# Antibody Fv substitutions against a DUF721 domain-containing protein

The target is a DUF721 domain-containing protein from a Planctomycetaceae bacterium, and the sequence used here may be just one domain of it. The site is largely helical and mixes lysines and arginines with polar and hydrophobic side chains.

Target sequence: MSLKSLFQIITGQAKLKRLAENLAHACSSVVWQKVESRIDTMTHSQARGYVRVKAGRTVRLILSDTLRRNLIPPRHQTKVLELTMDAIVEQALLKYRGQQPQTLGLQRAA

Starting Fv: VH: QVQLVQSGAEVKKPGSSVKVSCKASGYTFTDYFIHWVRQAPGQGLEWMGWIYPKDGGSQYNEKFKGRVTITADKSTSTAYMELSSLRSEDTAVYYCARDDEFFDYWGQGTTVTVSS VL: DIQMTQSPSSLSASVGDRVTITCKASQNILDELAWYQQKPGKAPKSLISSASILESGVPSRFSGSGSGTDFTLTISSLQPEDFATYFCQQDYSKTITFGQGTKVEIK

Structure prediction before any mutation:
């Protein structure tokens, strides 16, 4: 693999990641509304899975028009959806952790 | 293709227990919540609880007051629902369902008949 | 728990009719409502998620609308294979609940 080809691959991934982060930010409030009523009784593992499942169809609907308008090639659209979902999940988990009671004193001491 | 295959029909006496299995295939078993839903003859659907197979954690409808236990075996991609202290009103078809924003795939159902 | 009330409990209609089924939640559930079709002796089949999102493979004559507490399933031109019972389901609260069902009979 040439050095030029490696730089082109890295640059393309960085652009896709930035787009995904912007889309995730735009969706974060809507996604949180969908999960907040139930998520407080879940473990961290359950909460991660729950957000991913609850956001899926809503995120795909919001993204399909955005990807078309940005002329993202079909081969990259799946990657952008994956990156956006990952970012949405992480943003929701930050809110989830802020709402959790301090149930393990060891984690509070850290 | 996603498939949920349940164990066969059961006839039980009041006071006993039943354990229904739900074997999943065609997807990553640990990535999705599995729910149990029952339907008494001629009646609507009643949610019993869910399990998250990745960590084995579960939550139940309070109506069943500790009579239900939902478990999963990751090595066989199988979820289980056990209902104890059976009564005649527990006669129903029991379904497992995969949660992907809503219940997108259902098992074929397991008829449990509770009679003396 | 959130109570889900469907109307009507049953209806009879002719092929080609527009059929409307309503579902009312006892409190705001946002758009966290799904619709299922169940034929006799079969497991329920998913039709609509998030109040209005049509599942893959579901005929376009099915549509859903509503938010908050009032939701509607519409079949724009009833077909013979649409004979079934239809259930709404909320997934907003910790306890999942279903409507009591609407039986659609073809004349």
């Amino acid at each position: 693999m040439s050095l030029k080809s490696l730089f082109q691959i890295i640059t393309g991934q960085a652009k896709l990641k930035r787009l995904a982060e912007n889309l995730a930010h735009a969706c974060s409030s809507v996604v949180w509304q969908k999960v907040e009523s139930r998520i407080d009784t879940m473990t961290h593992s359950q909460a991660r899975g729950y957000v991913r499942v609850k956001a899926g169809r809503t995120v795909r609907l919001i993204l399909s028009d955005t990807l078309r308008r940005n002329l993202i090639p079909p081969r990259h659209q799946t990657k952008v959806l994956e990156l956006t979902m990952d970012a949405i999940v992480e943003q929701a988990l930050l809110k989830y952790r802020g709402q959790q009671p301090q149930t393990l004193g060891l984690q509070r001491a850290a | 293709q996603v498939q949920l295959v349940q164990s066969g029909a059961e006839v039980k006496k009041p006071g006993s227990s039943v354990k229904v299995s739900c074997k999943a295939s065609g997807y990553t078993f640990t990535d999705y919540f599995i729910h149990w839903v029952r339907q008494a003859p001629g009646q609507g659907l009643e949610w019993m609880g869910w399990i998250y197979p990745k960590d084995g954690g579960s939550q139940y409808n309070e109506k069943f007051k500790g009579r239900v236990t939902i478990t999963a075996d990751k090595s066989t991609s199988t979820a289980y629902m056990e209902l104890s202290s059976l009564r005649s009103e527990d006669t129903a078809v029991y379904y497992c369902a995969r949660d992907d924003e809503f219940f997108d795939y259902w098992g074929q159902g397991t008829t449990v008949t509770v009679s003396s | 728990d959130i109570q889900m009330t469907q109307s009507p409990s049953s209806l009879s209609a002719s092929v080609g009719d527009r059929v409307t089924i309503t579902c009312k939640a006892s409190q705001n559930i946002l758009d966290e409502l799904a619709w299922y079709q169940q034929k006799p002796g079969k497991a329920p089949k998913s039709l609509i998620s998030s109040a209005s999102i049509l599942e893959s493979g579901v005929p376009s004559r099915f549509s859903g609308s509503g938010s908050g507490t009032d939701f509607t399933l519409t079949i724009s031109s009833l077909q013979p294979e649409d004979f079934a019972t239809y259930f709404c389901q909320q997934d907003y609260s910790k306890t999942i609940t279903f409507g009591q069902g609407t039986k659609v009979e073809i004349k």

Numbering runs sequentially along each chain rather than following an antibody scheme. Binder residues are marked heavy or light, and all others belong to the target. Every structure and outcome here is computed, and only experiments could confirm them.

At the start, heavy CDR-H1 and CDR-H2 cover the target from T41 to V53, CDR-H3 reaches K54 and R57, and the light chain mainly meets the stretch from Q33 to T41. Each variant is made from, and compared with, the template, meaning the best design so far.

## 1. Heavy F33W

Model output for heavy F33W shows severely impaired binding. In CDR-H1, the phenylalanine rests against target M42, Q46, G49 and Y50. Tryptophan keeps the last three but loses M42, while heavy Y52 loses G49. The larger ring probably fits this surface poorly, and a new salt bridge from heavy E101 to K34 does not compensate.

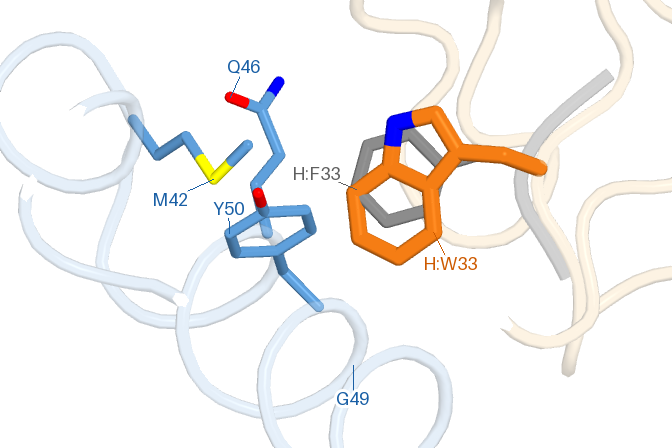
Heavy F33W near target M42, Q46, G49 and Y50, with the old side chain gray, the new one orange and target residues blue. These views use one predicted model apiece and draw its polar contacts as dashes; only those that persist from model to model count as bonds in the text.

## 2. Heavy F102Y

The heavy F102Y variant is predicted to perform on par with the template. This CDR-H3 phenylalanine lies against target R57, whereas tyrosine, with its added hydroxyl, only grazes it. Heavy E101 also loses its hydrogen bond to the R57 backbone, so neither contact appears decisive.

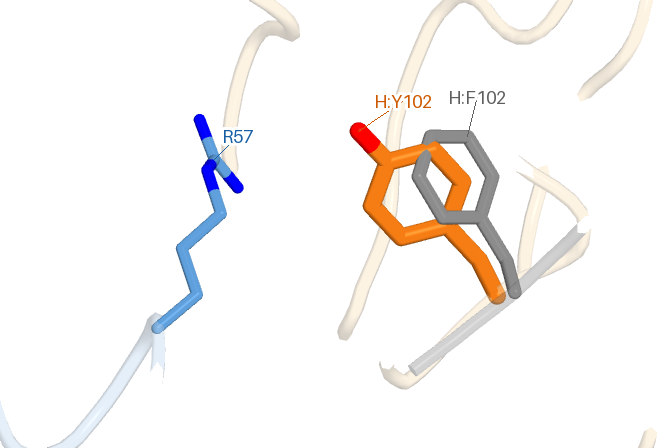
Heavy F102Y beside target R57.

## 3. Light E32D

For light E32D, predicted affinity stays level. The CDR-L1 glutamate leans on target K34 and forms salt bridges with K34 and K54. The shorter aspartate retains only the K34 bridge, and the light D91 backbone loses its hydrogen bond to R38. Reaching K54 from here seems to add little.

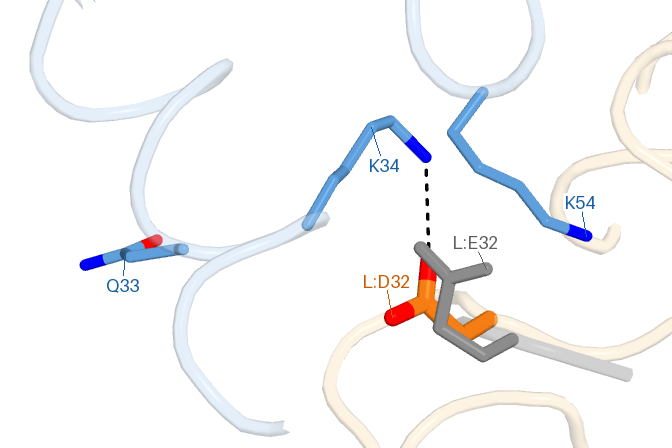
Light E32D with target Q33, K34 and K54.

## 4. Heavy Y52E

Modelling of heavy Y52E points to much weaker binding. The CDR-H2 tyrosine covers target S45, Q46 and G49, and with glutamate the complex cannot be placed reliably. A glycine leaves the helix surface open to a flat ring, which a flexible, charged side chain probably cannot replace.

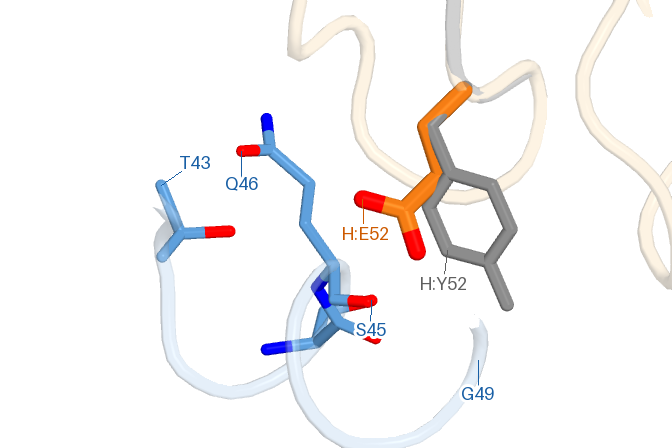
Heavy Y52E, laid onto the earlier design's pose, with target T43, S45, Q46 and G49.

## 5. Heavy G57K

Against the target, heavy G57K is predicted to do worse than the template. The CDR-H2 glycine only brushes target Q46, while the lysine's backbone hydrogen-bonds to it. However, heavy D55 loses its own Q46 hydrogen bond, heavy F33 loses M42, and heavy W50 trades Q46 for R38, M42 and Y50. This rearrangement may cost more than the new bond provides.

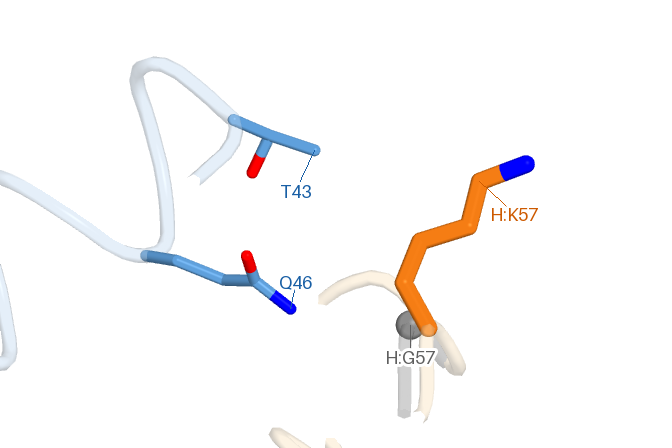
Heavy G57K near target T43 and Q46.

## 6. Heavy F33N

With heavy F33N, computed affinity falls sharply. The CDR-H1 ring that spans target M42, Q46, G49 and Y50 becomes a small polar amide, and no dependable binding arrangement emerges. Asparagine likely lacks the size and hydrophobic surface to cover this patch.

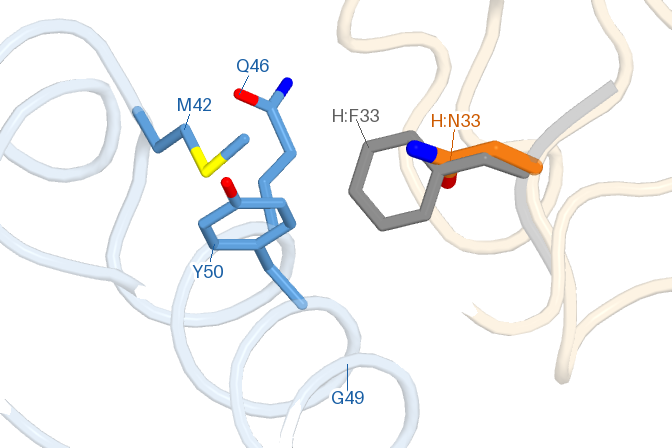
Heavy F33N, laid onto the earlier design's pose, with target M42, Q46, G49 and Y50.

## 7. Heavy D100Y

Model output for heavy D100Y indicates improved binding. The CDR-H3 aspartate contributes only a backbone hydrogen bond to target R57, while tyrosine settles against V53. The heavy F102 contact with R57 and the light D91 backbone bond to R38 both disappear. Covering the valine may help, as may removing a charge that has no salt-bridge partner. Heavy D100Y is carried into the template.

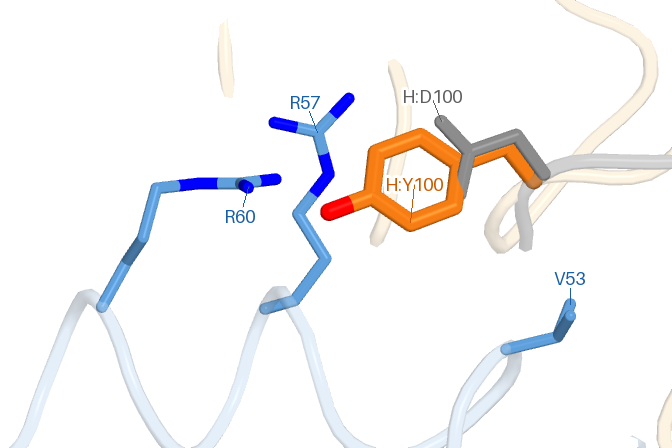
Heavy D100Y with target V53, R57 and R60.

## 8. Heavy F33Q

The heavy F33Q variant performs far worse than the template in the prediction. The CDR-H1 phenylalanine's contacts around target M42 and Y50 give way to a complex with no trustworthy placement. Glutamine is longer than asparagine but fares similarly, suggesting that extra reach does not make a polar amide suitable here.

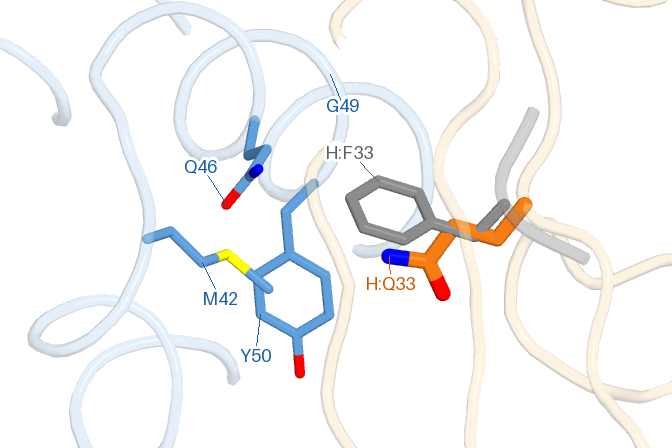
Heavy F33Q, laid onto the earlier design's pose, with target M42, Q46, G49 and Y50.

## 9. Heavy D99E

For heavy D99E, predicted affinity rises. The CDR-H3 aspartate makes only glancing contact with target V53, but glutamate forms salt bridges with R38 and K54. The extra methylene apparently brings the same charge within reach of both. The light D91 backbone regains its bond to R38, and light K94 gains a hydrogen bond to the S37 backbone. The template now carries heavy D99E and D100Y.

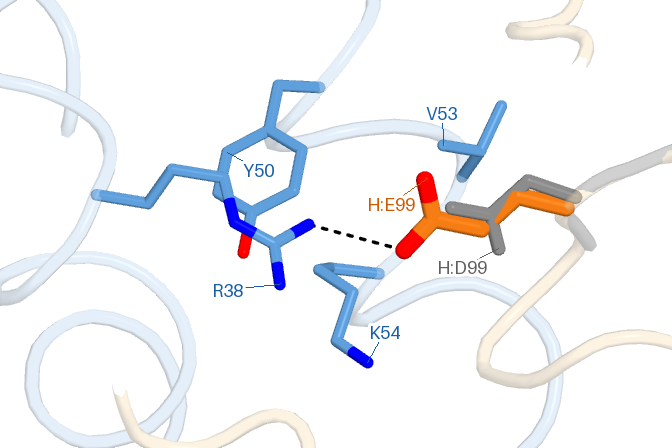
Heavy D99E among target R38, Y50, V53 and K54.

## 10. Light E32N

Modelled binding is essentially unaltered by light E32N. In the current template, this CDR-L1 glutamate touches target K34 and forms a salt bridge with it, whereas neutral asparagine merely skims Q33 and K34. Light I96 and the light D91 backbone also lose R38. The charge seems dispensable, perhaps because heavy E101 also pairs with K34 in this template.

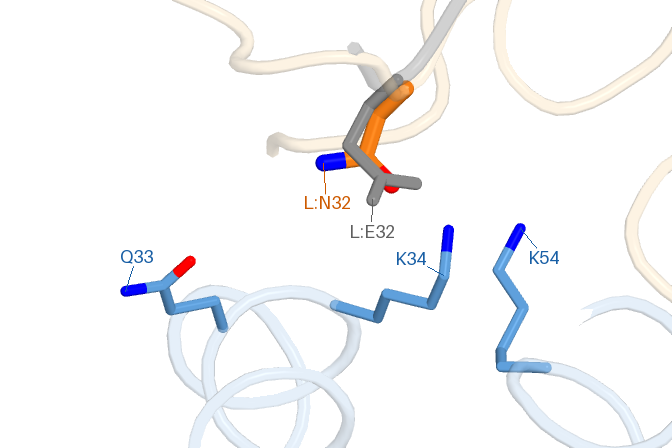
Light E32N with target Q33, K34 and K54.

## 11. Heavy D104P

Heavy D104P is expected to bind about as well as the template. The CDR-H3 aspartate forms a salt bridge with target R57, while proline makes no lasting contact, and the heavy E101 backbone loses its bond to K54. The bridge may matter little because light E55 also offers R57 an acidic partner.

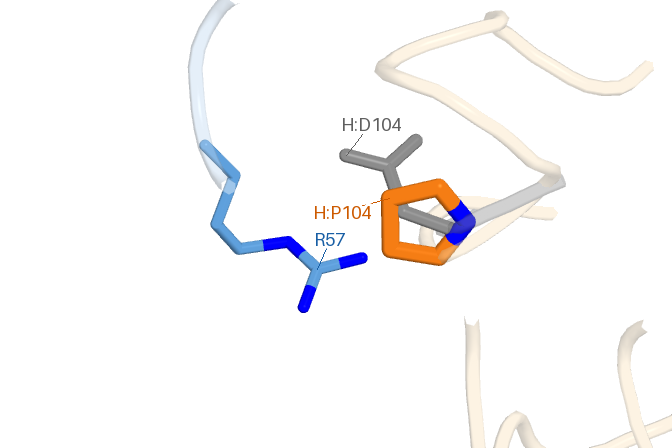
Heavy D104P near target R57.

## 12. Heavy Y100L

With heavy Y100L, predicted affinity drops below the template's. The CDR-H3 tyrosine now lies against both target V53 and R57, and leucine keeps only V53. Light I96 and the light D91 backbone lose R38, but they also do so with light E32N at no evident cost. Touching V53 is apparently not enough, and the branched side chain may sit awkwardly in this loop.

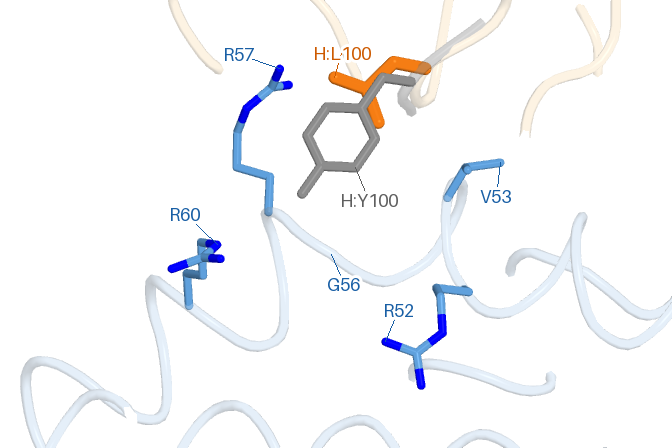
Heavy Y100L with target R52, V53, G56, R57 and R60.

## 13. Heavy Q59S

Model output for heavy Q59S suggests little change in binding. The CDR-H2 glutamine hydrogen-bonds to both the side chain and backbone of target T41. The shorter serine has no persistent contact, while heavy E101 gains packing against T58. Bonds to T41 may bring little net benefit, since water can satisfy the same groups.

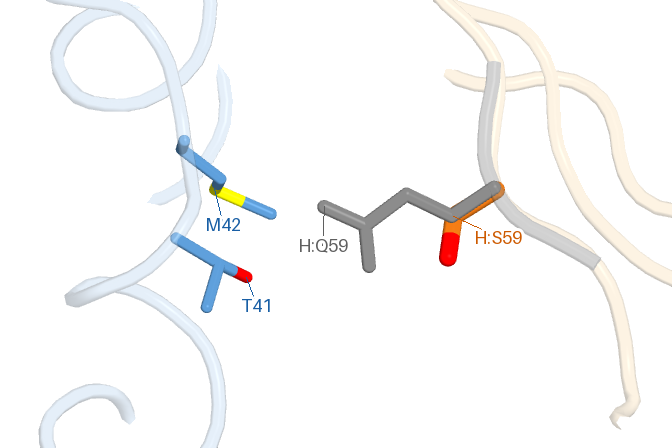
Heavy Q59S near target T41 and M42.

## 14. Heavy F33L

Against the target, heavy F33L is predicted to fare much worse than the template. Phenylalanine in CDR-H1 contacts target M42, Q46 and Y50 at this stage, and leucine leaves the binding geometry uncertain. Hydrophobicity alone therefore seems insufficient. Together with tryptophan and the amides, this points to a need for phenylalanine's particular size and flat shape.

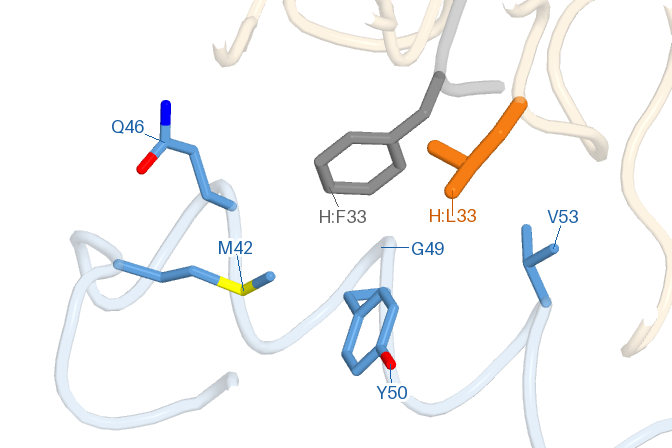
Heavy F33L with target M42, Q46, G49, Y50 and V53.

## 15. Heavy E101R

For heavy E101R, computed affinity falls steeply. The CDR-H3 glutamate forms a salt bridge with target K34 and hydrogen-bonds to T58, while its backbone bonds to V53 and K54. Arginine instead lies along G56, R57 and R60, with a backbone bond to R57 and its positive charge close to that of R60.

Heavy E99 loses its R38 bridge, and heavy Y32 and Y100 lose V53. New contacts from heavy F33 to G49, heavy E99 to V53 and light D31 to K34 do not make up for this. Reversing the charge against such a basic surface probably disrupts the loop's fit.

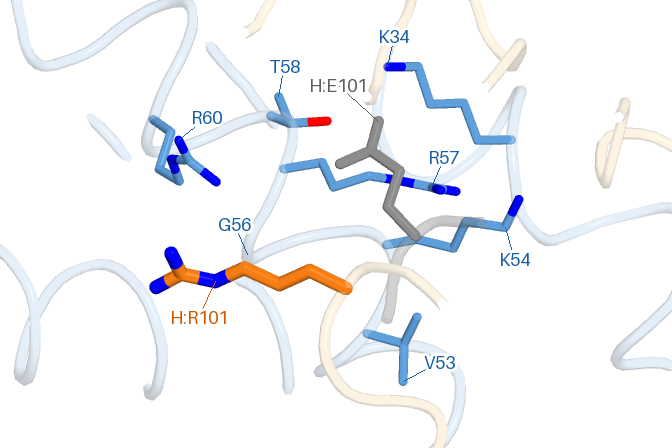
Heavy E101R with target K34, V53, K54, G56, R57, T58 and R60.

## 16. Heavy Y52M

The model gives heavy Y52M greatly impaired binding. Where the CDR-H2 tyrosine covers target S45, Q46 and G49, methionine makes only slight contact with Q46. The heavy E101 bridge to K34 also goes, along with hydrogen bonds from light D91 to R38 and light K94 to S37. Since both charged and hydrophobic flexible replacements do poorly, the ring is probably what matters.

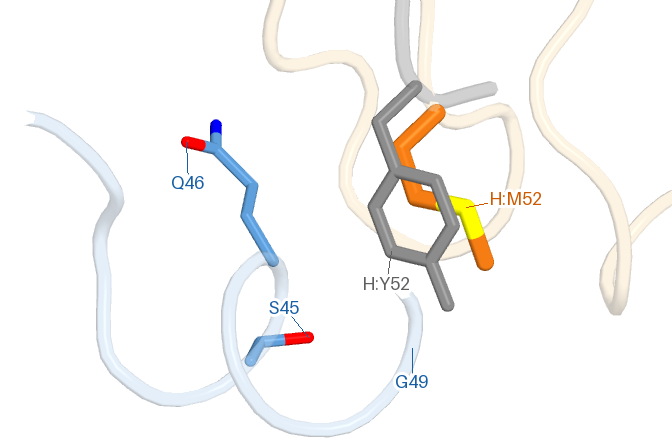
Heavy Y52M beside target S45, Q46 and G49.

## 17. Heavy Y100T

The heavy Y100T variant is predicted to match the template. Threonine gives up the CDR-H3 tyrosine's packing against target V53 and R57, only brushing V53 and K54. Heavy E101 switches its salt bridge from K34 to R57 and loses its backbone bond to V53, and light I96 loses R38. A ring is thus not essential here, though the contacts do not clearly explain why threonine is tolerated and leucine is not.

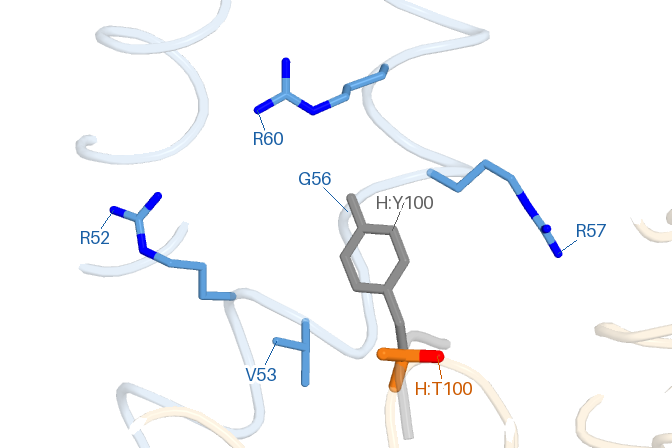
Heavy Y100T with target R52, V53, G56, R57 and R60.

## 18. Light E32D

For light E32D, now on the template carrying heavy D99E and D100Y, predicted affinity again stays level. This time the CDR-L1 aspartate loses both the packing and the salt bridge with target K34, and only grazes Q33. As with asparagine, the result suggests that this position contributes little.

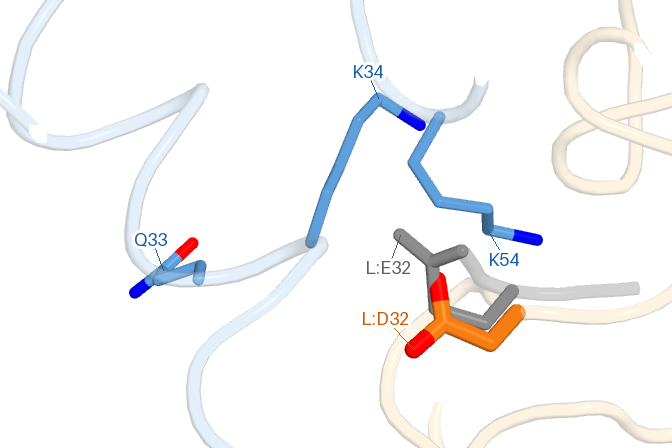
Light E32D with target Q33, K34 and K54.

## The resulting design

The best design overall combines heavy D99E and D100Y with an unchanged light chain. It is predicted to bind far better than the starting Fv, and its interface is modelled with confidence.

Final Fv: VH: QVQLVQSGAEVKKPGSSVKVSCKASGYTFTDYFIHWVRQAPGQGLEWMGWIYPKDGGSQYNEKFKGRVTITADKSTSTAYMELSSLRSEDTAVYYCAREYEFFDYWGQGTTVTVSS VL: DIQMTQSPSSLSASVGDRVTITCKASQNILDELAWYQQKPGKAPKSLISSASILESGVPSRFSGSGSGTDFTLTISSLQPEDFATYFCQQDYSKTITFGQGTKVEIK

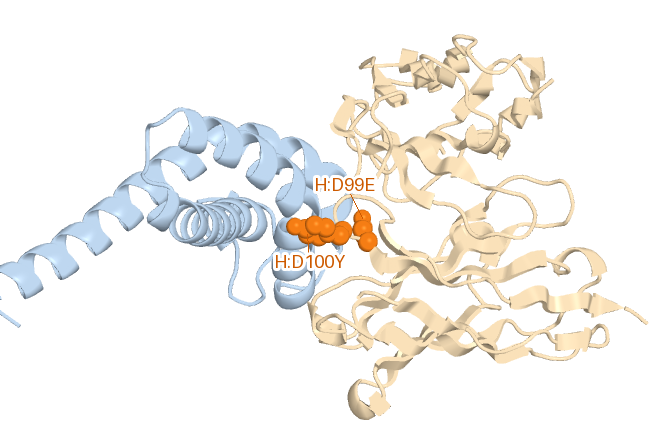
The whole final complex, with the target pale blue, the binder pale orange and the side chains that differ from the start as orange spheres.

## What this target wants from a binder

The predictions favor aromatic rings over the target surface from M42 to Y50, specifically phenylalanine at heavy 33 and tyrosine at heavy 52. Every replacement tried at either position carries a large predicted penalty. Nearby, glycine is preferred to lysine at heavy 57.

Facing the basic residues, they favor well-placed acids in CDR-H3: glutamate at heavy 99, long enough to reach R38 and K54, and glutamate at heavy 101, pairing with K34 and bonding to T58. At heavy 100, tyrosine is preferred to aspartate or leucine, and threonine does about as well as tyrosine.

Light 32 and heavy 59, 102 and 104 tolerate the single substitutions tried, so not every salt bridge or hydrogen bond needs preserving. What the predictions most strongly disfavor is removing or enlarging the ring at heavy 33, removing the ring at heavy 52, and putting arginine at heavy 101 near target R60.